# Side-chain replacements in a minibinder against YcjD

The target is the uncharacterized protein YcjD from *Escherichia coli*.

Target sequence: MIDKIKSNARDLRRNLTLQERKLWRYLRSRRFSDFKFRRQHPVGSYILDFACCSARVVVELDGGQHDLAVAYDSRRTSWLESQGWTVLRFWNNEIDCNEETVLENILQELNRRSPSP

Starting binder sequence: MKALEKIVKELEKQAKKESGINKGILEEIVYRIKQILRYPDVKHKVESLKFLLMFVREDQREKGLKFSKDEKKILKKLEKIIIKVIKEH

Structure prediction before any mutation:
């Protein structure tokens, strides 16, 4: 039986996946010390998995069970972008198998949104 | 990577013809490809494309997702392009 609700912010506050815990630990690490992330951050009618409000960057993890989330995400993503947010989406497995790529791309986007290239 | 840019446009056109879950899936794939193309390094692009390939193949096997023949054709074309890019790098 597949856990279709792992990426839902309401259901995952206590039971973050290993990948979400790993990402959160990195987002609080020295590598990201210039950026403050919040978990389950509300914006409008949406809840963002990991949000850096100062850079307006959202990082979201997706487990591949996203029938409703995918349809919802297209409107959600467009709205967030209209409000100045950049949404970065990764699969859970990317955190495990491709973590350096994920982290570097998050950091690069944060730096791109920050004042100094 | 030029082939990826071209298939993105084809995927966007197909998504405009769709509604509901299928439209959202095609739009997610488009979003992921655009995100990958912004990565600065070919190695990072290739590793991310391997995961996208798995996603595309997994969605086609998921019985709750019913793709039309046109959608399956475009997704197979995308698979071929991804495999080619991975093989070249």
């Amino acid at each position: 039986m597949i856990d279709k609700i792992k990426s839902n912010a309401r259901d995952l506050r206590r039971n973050l996946t290993l990948q979400e815990r790993k990402l959160w630990r990195y987002l609080r690490s020295r590598r990201f010390s210039d950026f403050k992330f919040r978990r389950q951050h509300p914006v409008g009618s949406y809840i963002l998995d990991f949000a850096c409000c100062s850079a307006r960057v959202v990082v979201e993890l997706d487990g591949g069970q996203h029938d409703l989330a995918v349809a919802y995400d297209s409107r959600r993503t467009s709205w967030l972008e209209s409000q100045g947010w950049t949404v970065l989406r990764f699969w859970n497995n990317e955190i495990d198998c491709n973590e350096e790529t994920v982290l570097e791309n998050i950091l690069q986007e944060l730096n791109r949104r920050s004042p100094s290239p | 990577m030029k082939a990826l840019e071209k298939i993105v446009k084809e995927l966007e056109k197909q998504a405009k013809k769709e509604s509901g879950i299928n439209k959202g899936i095609l739009e997610e794939i488009v979003y992921r490809i655009k995100q990958i193309l912004r990565y600065p390094d070919v190695k990072h692009k290739v590793e991310s494309l391997k995961f996208l390939l798995m996603f595309v193949r997994e969605d086609q096997r998921e019985k709750g997702l019913k793709f039309s023949k046109d959608e399956k054709k475009i997704l197979k074309k995308l698979e071929k392009i991804i495999i080619k890019v991975i093989k070249e790098h």

All structures and changes in binding described here are computed predictions, not measurements.

## Candidate 1: F55Y

F55Y, in the binder's third helix, reduces predicted binding. The replacement adds a hydroxyl to an aromatic ring. Neither version is placed reliably on the target, so contacts cannot explain the loss. The starting sequence remains the working design.

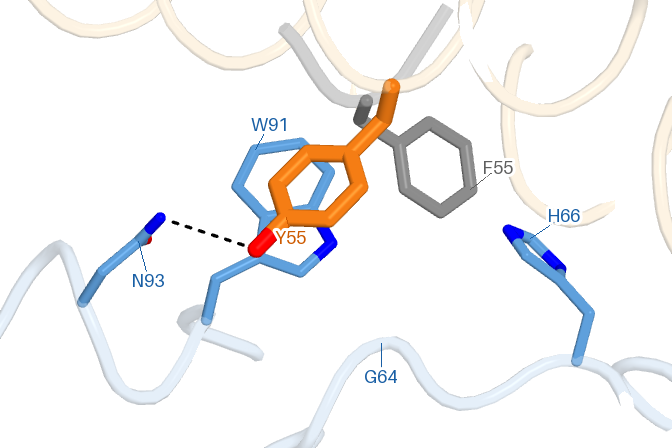
F55Y, with the old side chain in gray, the new one in orange, and target residues Gly64, His66, Trp91 and Asn93 in blue. Dashes in these pictures mark polar contacts in a single prediction; the discussion ignores those that don't recur across predictions.

## Candidate 2: H44M

With H44M, also in helix 3, predicted binding is essentially unchanged. Trading a polar ring for flexible, nonpolar methionine leaves the binder's placement uncertain, and the working design keeps His44.

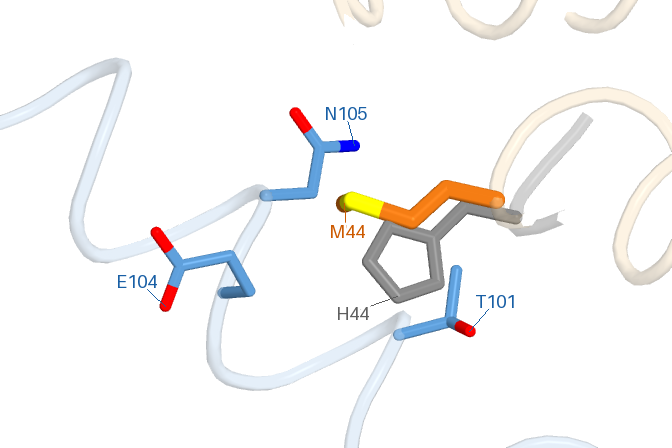
H44M beside target Thr101, Glu104 and Asn105.

## Candidate 3: G24K and E47T

Combining G24K in helix 2 with E47T in helix 3 reduces predicted binding. The binder gains a positive charge and loses a negative one, but without a dependable model of the complex the cause is unclear. Both replacements are dropped.

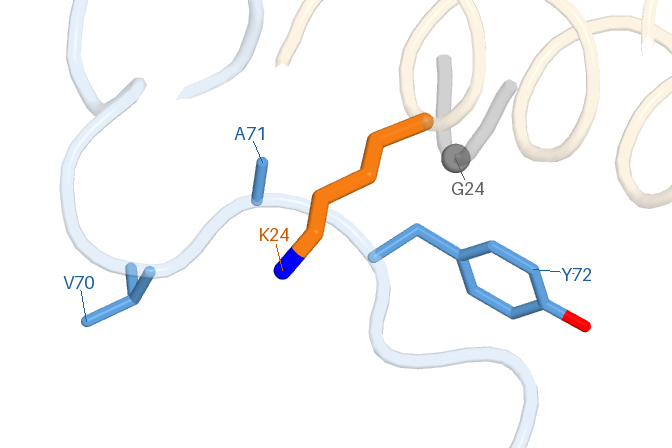
G24K near target Val70, Ala71 and Tyr72.

## Candidate 4: Y39S

Y39S, in the loop between helices 2 and 3, reduces predicted binding. Serine keeps a hydroxyl but lacks the ring, which may be useful, although neither version docks clearly enough to show how. Tyr39 stays in the working design.

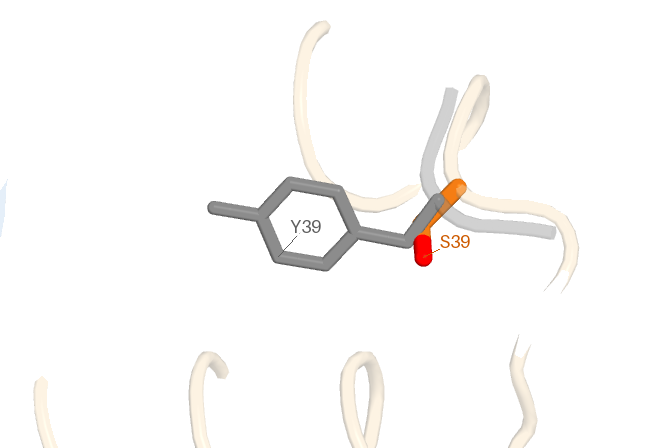
Y39S, with the old binder overlaid on the new pose and no target residue near enough to draw.

## Candidate 5: R32W and E47T

When R32W in helix 2 accompanies E47T, predicted binding is reduced, and the pair is set aside. Two charged side chains give way to a bulky ring and a small polar group, and the binding mode stays unresolved. E47T also appears in candidate 3, but neither candidate isolates its effect.

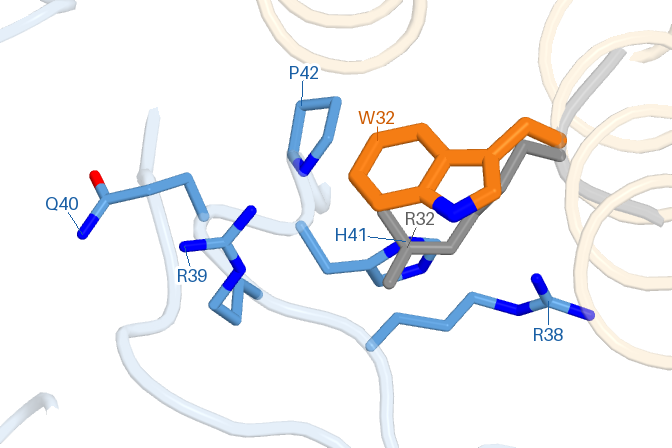
R32W, with the old binder overlaid on the new pose, near target residues Arg38 through Pro42.

## Candidate 6: H44Q

H44Q leaves predicted binding about the same and is not kept. Glutamine can form hydrogen bonds much as histidine does, but like methionine it does not settle the binder into a clear position.

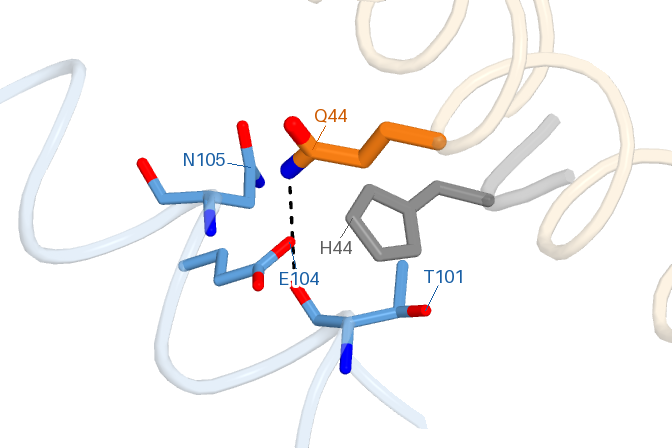
H44Q beside target Thr101, Glu104 and Asn105.

## Candidate 7: G20K and H44M

Pairing the loop replacement G20K with H44M leaves predicted binding effectively unchanged. Lysine adds charge and allows less backbone freedom than glycine, yet the complex remains poorly defined. The working design is still the starting sequence.

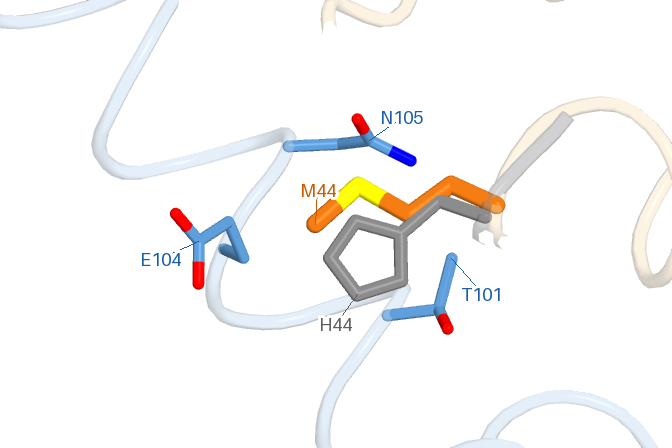
The H44M replacement of this pair, with target Thr101, Glu104 and Asn105.

## Candidate 8: Y31F and F55R

Y31F in helix 2 and F55R in helix 3 together greatly improve predicted binding, and both enter the working design.

The binder now has a well-defined position. Its Phe31 rests against target Tyr72, Thr77, Val87 and Arg89. Its Arg55 lies against target Gly64 and Trp91 and forms a hydrogen bond to the Gly64 backbone.

Removing the hydroxyl at position 31 may spare the cost of burying a polar group, while arginine offers both a long stem for packing and a tip that donates hydrogen bonds. Because the replacements arrive together, neither can take the credit alone.

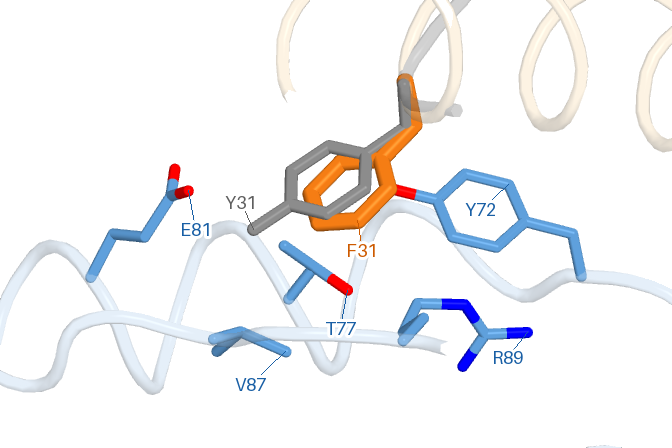
Y31F among target Tyr72, Thr77, Glu81, Val87 and Arg89.

## Candidate 9: S48Q and R55N

S48Q and R55N, both in helix 3, sharply reduce predicted binding and are discarded. In the working design, Ser48 only grazes target Glu94, Thr101 and Asn105, whereas Arg55 engages target Gly64 and Trp91. After the replacements, the binder has no reliable placement. Asparagine may be too short to preserve those contacts, though the larger glutamine could also crowd the interface.

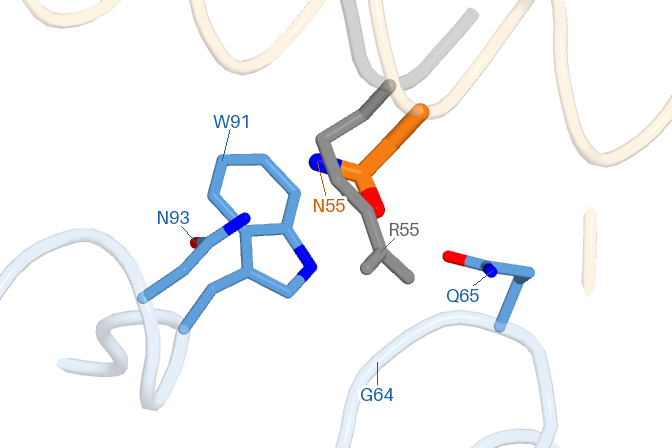
R55N near target Gly64, Gln65, Trp91 and Asn93.

## Candidate 10: I25M and L52F

With I25M in helix 2 and L52F in helix 3, predicted binding is about unchanged. Binder position 25 makes no lasting target contact in either form. Phe52 sits against target Trp91, which Leu52 only brushes.

Elsewhere, contacts are traded: binder Ser48 gains a hydrogen bond to target Asn105 as binder His44 loses one, and binder Arg32 stops packing against target Arg89. Gains and losses may cancel. Neither replacement is kept.

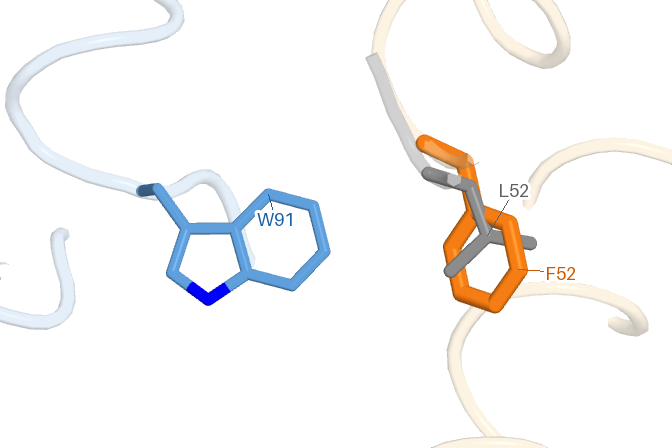
L52F beside target Trp91.

## Candidate 11: P40D

P40D, in the loop after helix 2, improves predicted binding and joins the working design. Pro40 simply rests against target Gln108. Asp40 keeps that contact, adds a hydrogen bond from its backbone to Gln108, and forms a salt bridge with target Arg112. The backbone of binder Arg38 also gains a hydrogen bond to Gln108.

Here the gain belongs to a single replacement. It probably reflects the matching charges, and perhaps also the removal of proline, whose ring constrains the loop and leaves no backbone NH to donate.

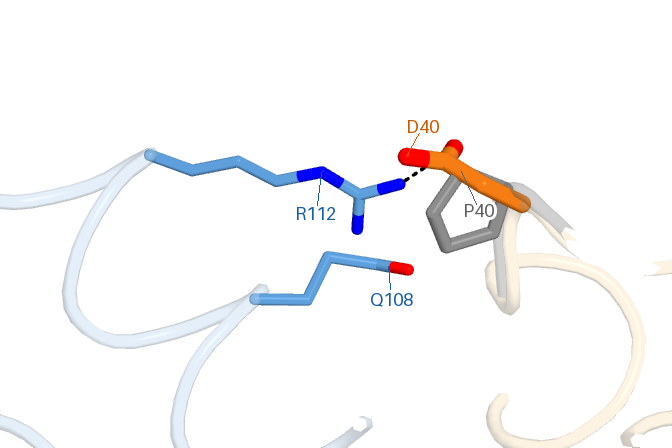
P40D with target Gln108 and Arg112.

## Candidate 12: R55Y and D59L

R55Y and D59L in helix 3 slightly improve predicted binding, and both are carried forward. Tyr55 lies against target Trp91, as Arg55 does before it, and binder position 59 has no persistent target partner either way. The contacts therefore do not explain the small gain.

Tyr55 also appears in candidate 1, where predicted binding falls. There it replaces phenylalanine in a different sequence background, so the comparisons are not equivalent.

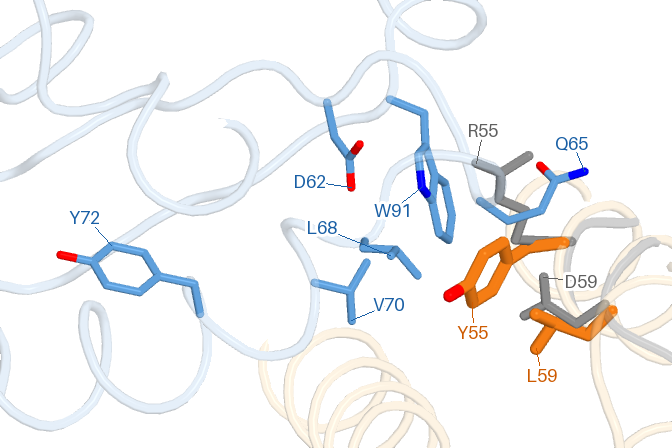
R55Y and D59L with target Asp62, Gln65, Leu68, Val70, Tyr72 and Trp91.

## Candidate 13: F31E and R38Y

After F31E and R38Y in helix 2, predicted binding is greatly reduced, so the working design stands. Its Phe31 covers target Thr77, Val87 and Arg89. Its Arg38 forms a salt bridge with target Glu109 and backbone hydrogen bonds to target Gln108 and Arg112, despite lying near the positive charge of Arg112.

The candidate no longer docks in a dependable way. Glutamate puts a charge where a nonpolar ring packs, and tyrosine cannot preserve the salt bridge. Either could contribute to the loss.

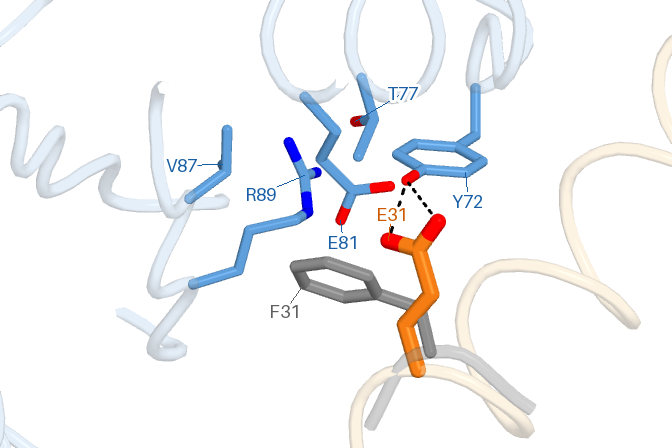
F31E among target Tyr72, Thr77, Glu81, Val87 and Arg89.

## Candidate 14: L52I and E58H

L52I and E58H in helix 3 make no appreciable difference to predicted binding and are not adopted. Ile52 meets target Trp91 more fully than leucine does, and position 58 switches from target Gln65 to His66. Binder Glu27, Glu28 and Phe31 gain contact with target Tyr72, but binder Arg32 loses its packing against target Arg89 and its salt bridge to target Glu94. Added packing again seems to be offset elsewhere.

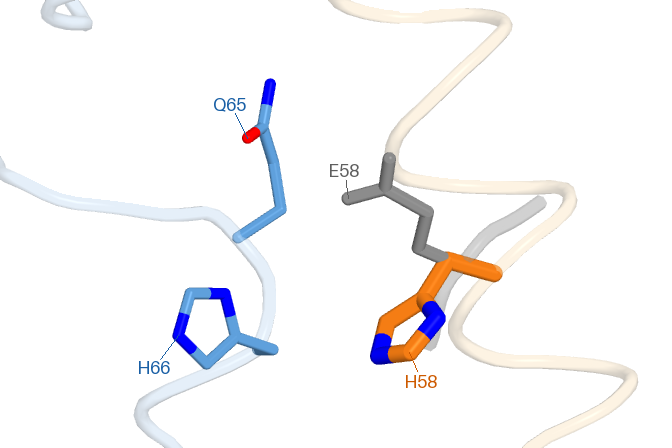
E58H beside target Gln65 and His66.

## Candidate 15: E27Y and Q35L

E27Y and Q35L in helix 2 reduce predicted binding by a wide margin, and neither is retained. Glu27 forms a hydrogen bond to target Ser74, whereas Tyr27 leans on target Tyr72. Leu35 preserves the contact of Gln35 with target Leu88 but cannot reproduce its hydrogen bond to the backbone of target Arg89.

New contacts appear around target Ala71 and Tyr72, while binder Phe31, Arg32 and His44 lose interactions with target Thr77, Glu94 and Asn105, respectively. The original polar side chains may help hold the helix in register, though their separate contributions are unknown.

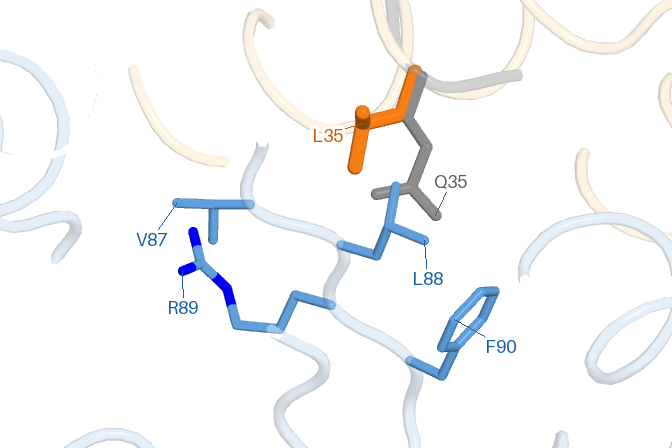
Q35L beside target Val87, Leu88, Arg89 and Phe90.

## The resulting design

Candidate 12 is the best overall. It carries Y31F, P40D, F55Y and D59L relative to the start, with greatly improved predicted binding and a confidently modelled interface.

Final binder sequence: MKALEKIVKELEKQAKKESGINKGILEEIVFRIKQILRYDDVKHKVESLKFLLMYVRELQREKGLKFSKDEKKILKKLEKIIIKVIKEH

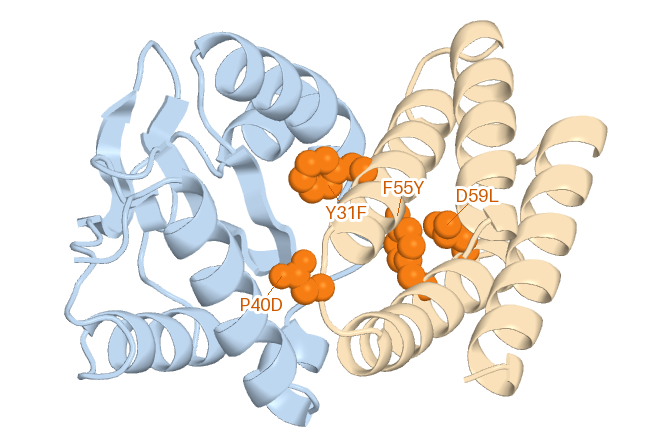
The whole final complex, with the target in pale blue, the binder in pale orange and the side chains that differ from the start as orange spheres.

## What YcjD wants from a binder

Along helix 2, the predictions favor a nonpolar ring at position 31, against target Thr77, Val87 and Arg89, with polar partners around it. Binder Glu27 and Gln35 form hydrogen bonds to target Ser74 and the Arg89 backbone. Salt bridges link binder Glu28 to target Arg89, binder Arg32 to target Asp62 and Glu94, and binder Arg38 to target Glu109.

In the following loop, they favor Tyr39 against target Asn105 and an acidic residue at position 40 facing target Arg112. Single replacements support both choices.

On helix 3, the models favor large side chains against target Trp91: Phe51, and tyrosine or arginine at position 55 when Phe31 is present. Binder His44 adds a hydrogen bond to target Asn105, while extra packing at position 52 brings no net predicted gain in the pairs tried.

The predictions argue against combinations that put a charge at position 31, shorten position 55, or trade the hydrogen bonds at positions 27 and 35 for nonpolar contact. Each of these cautions rests on paired replacements.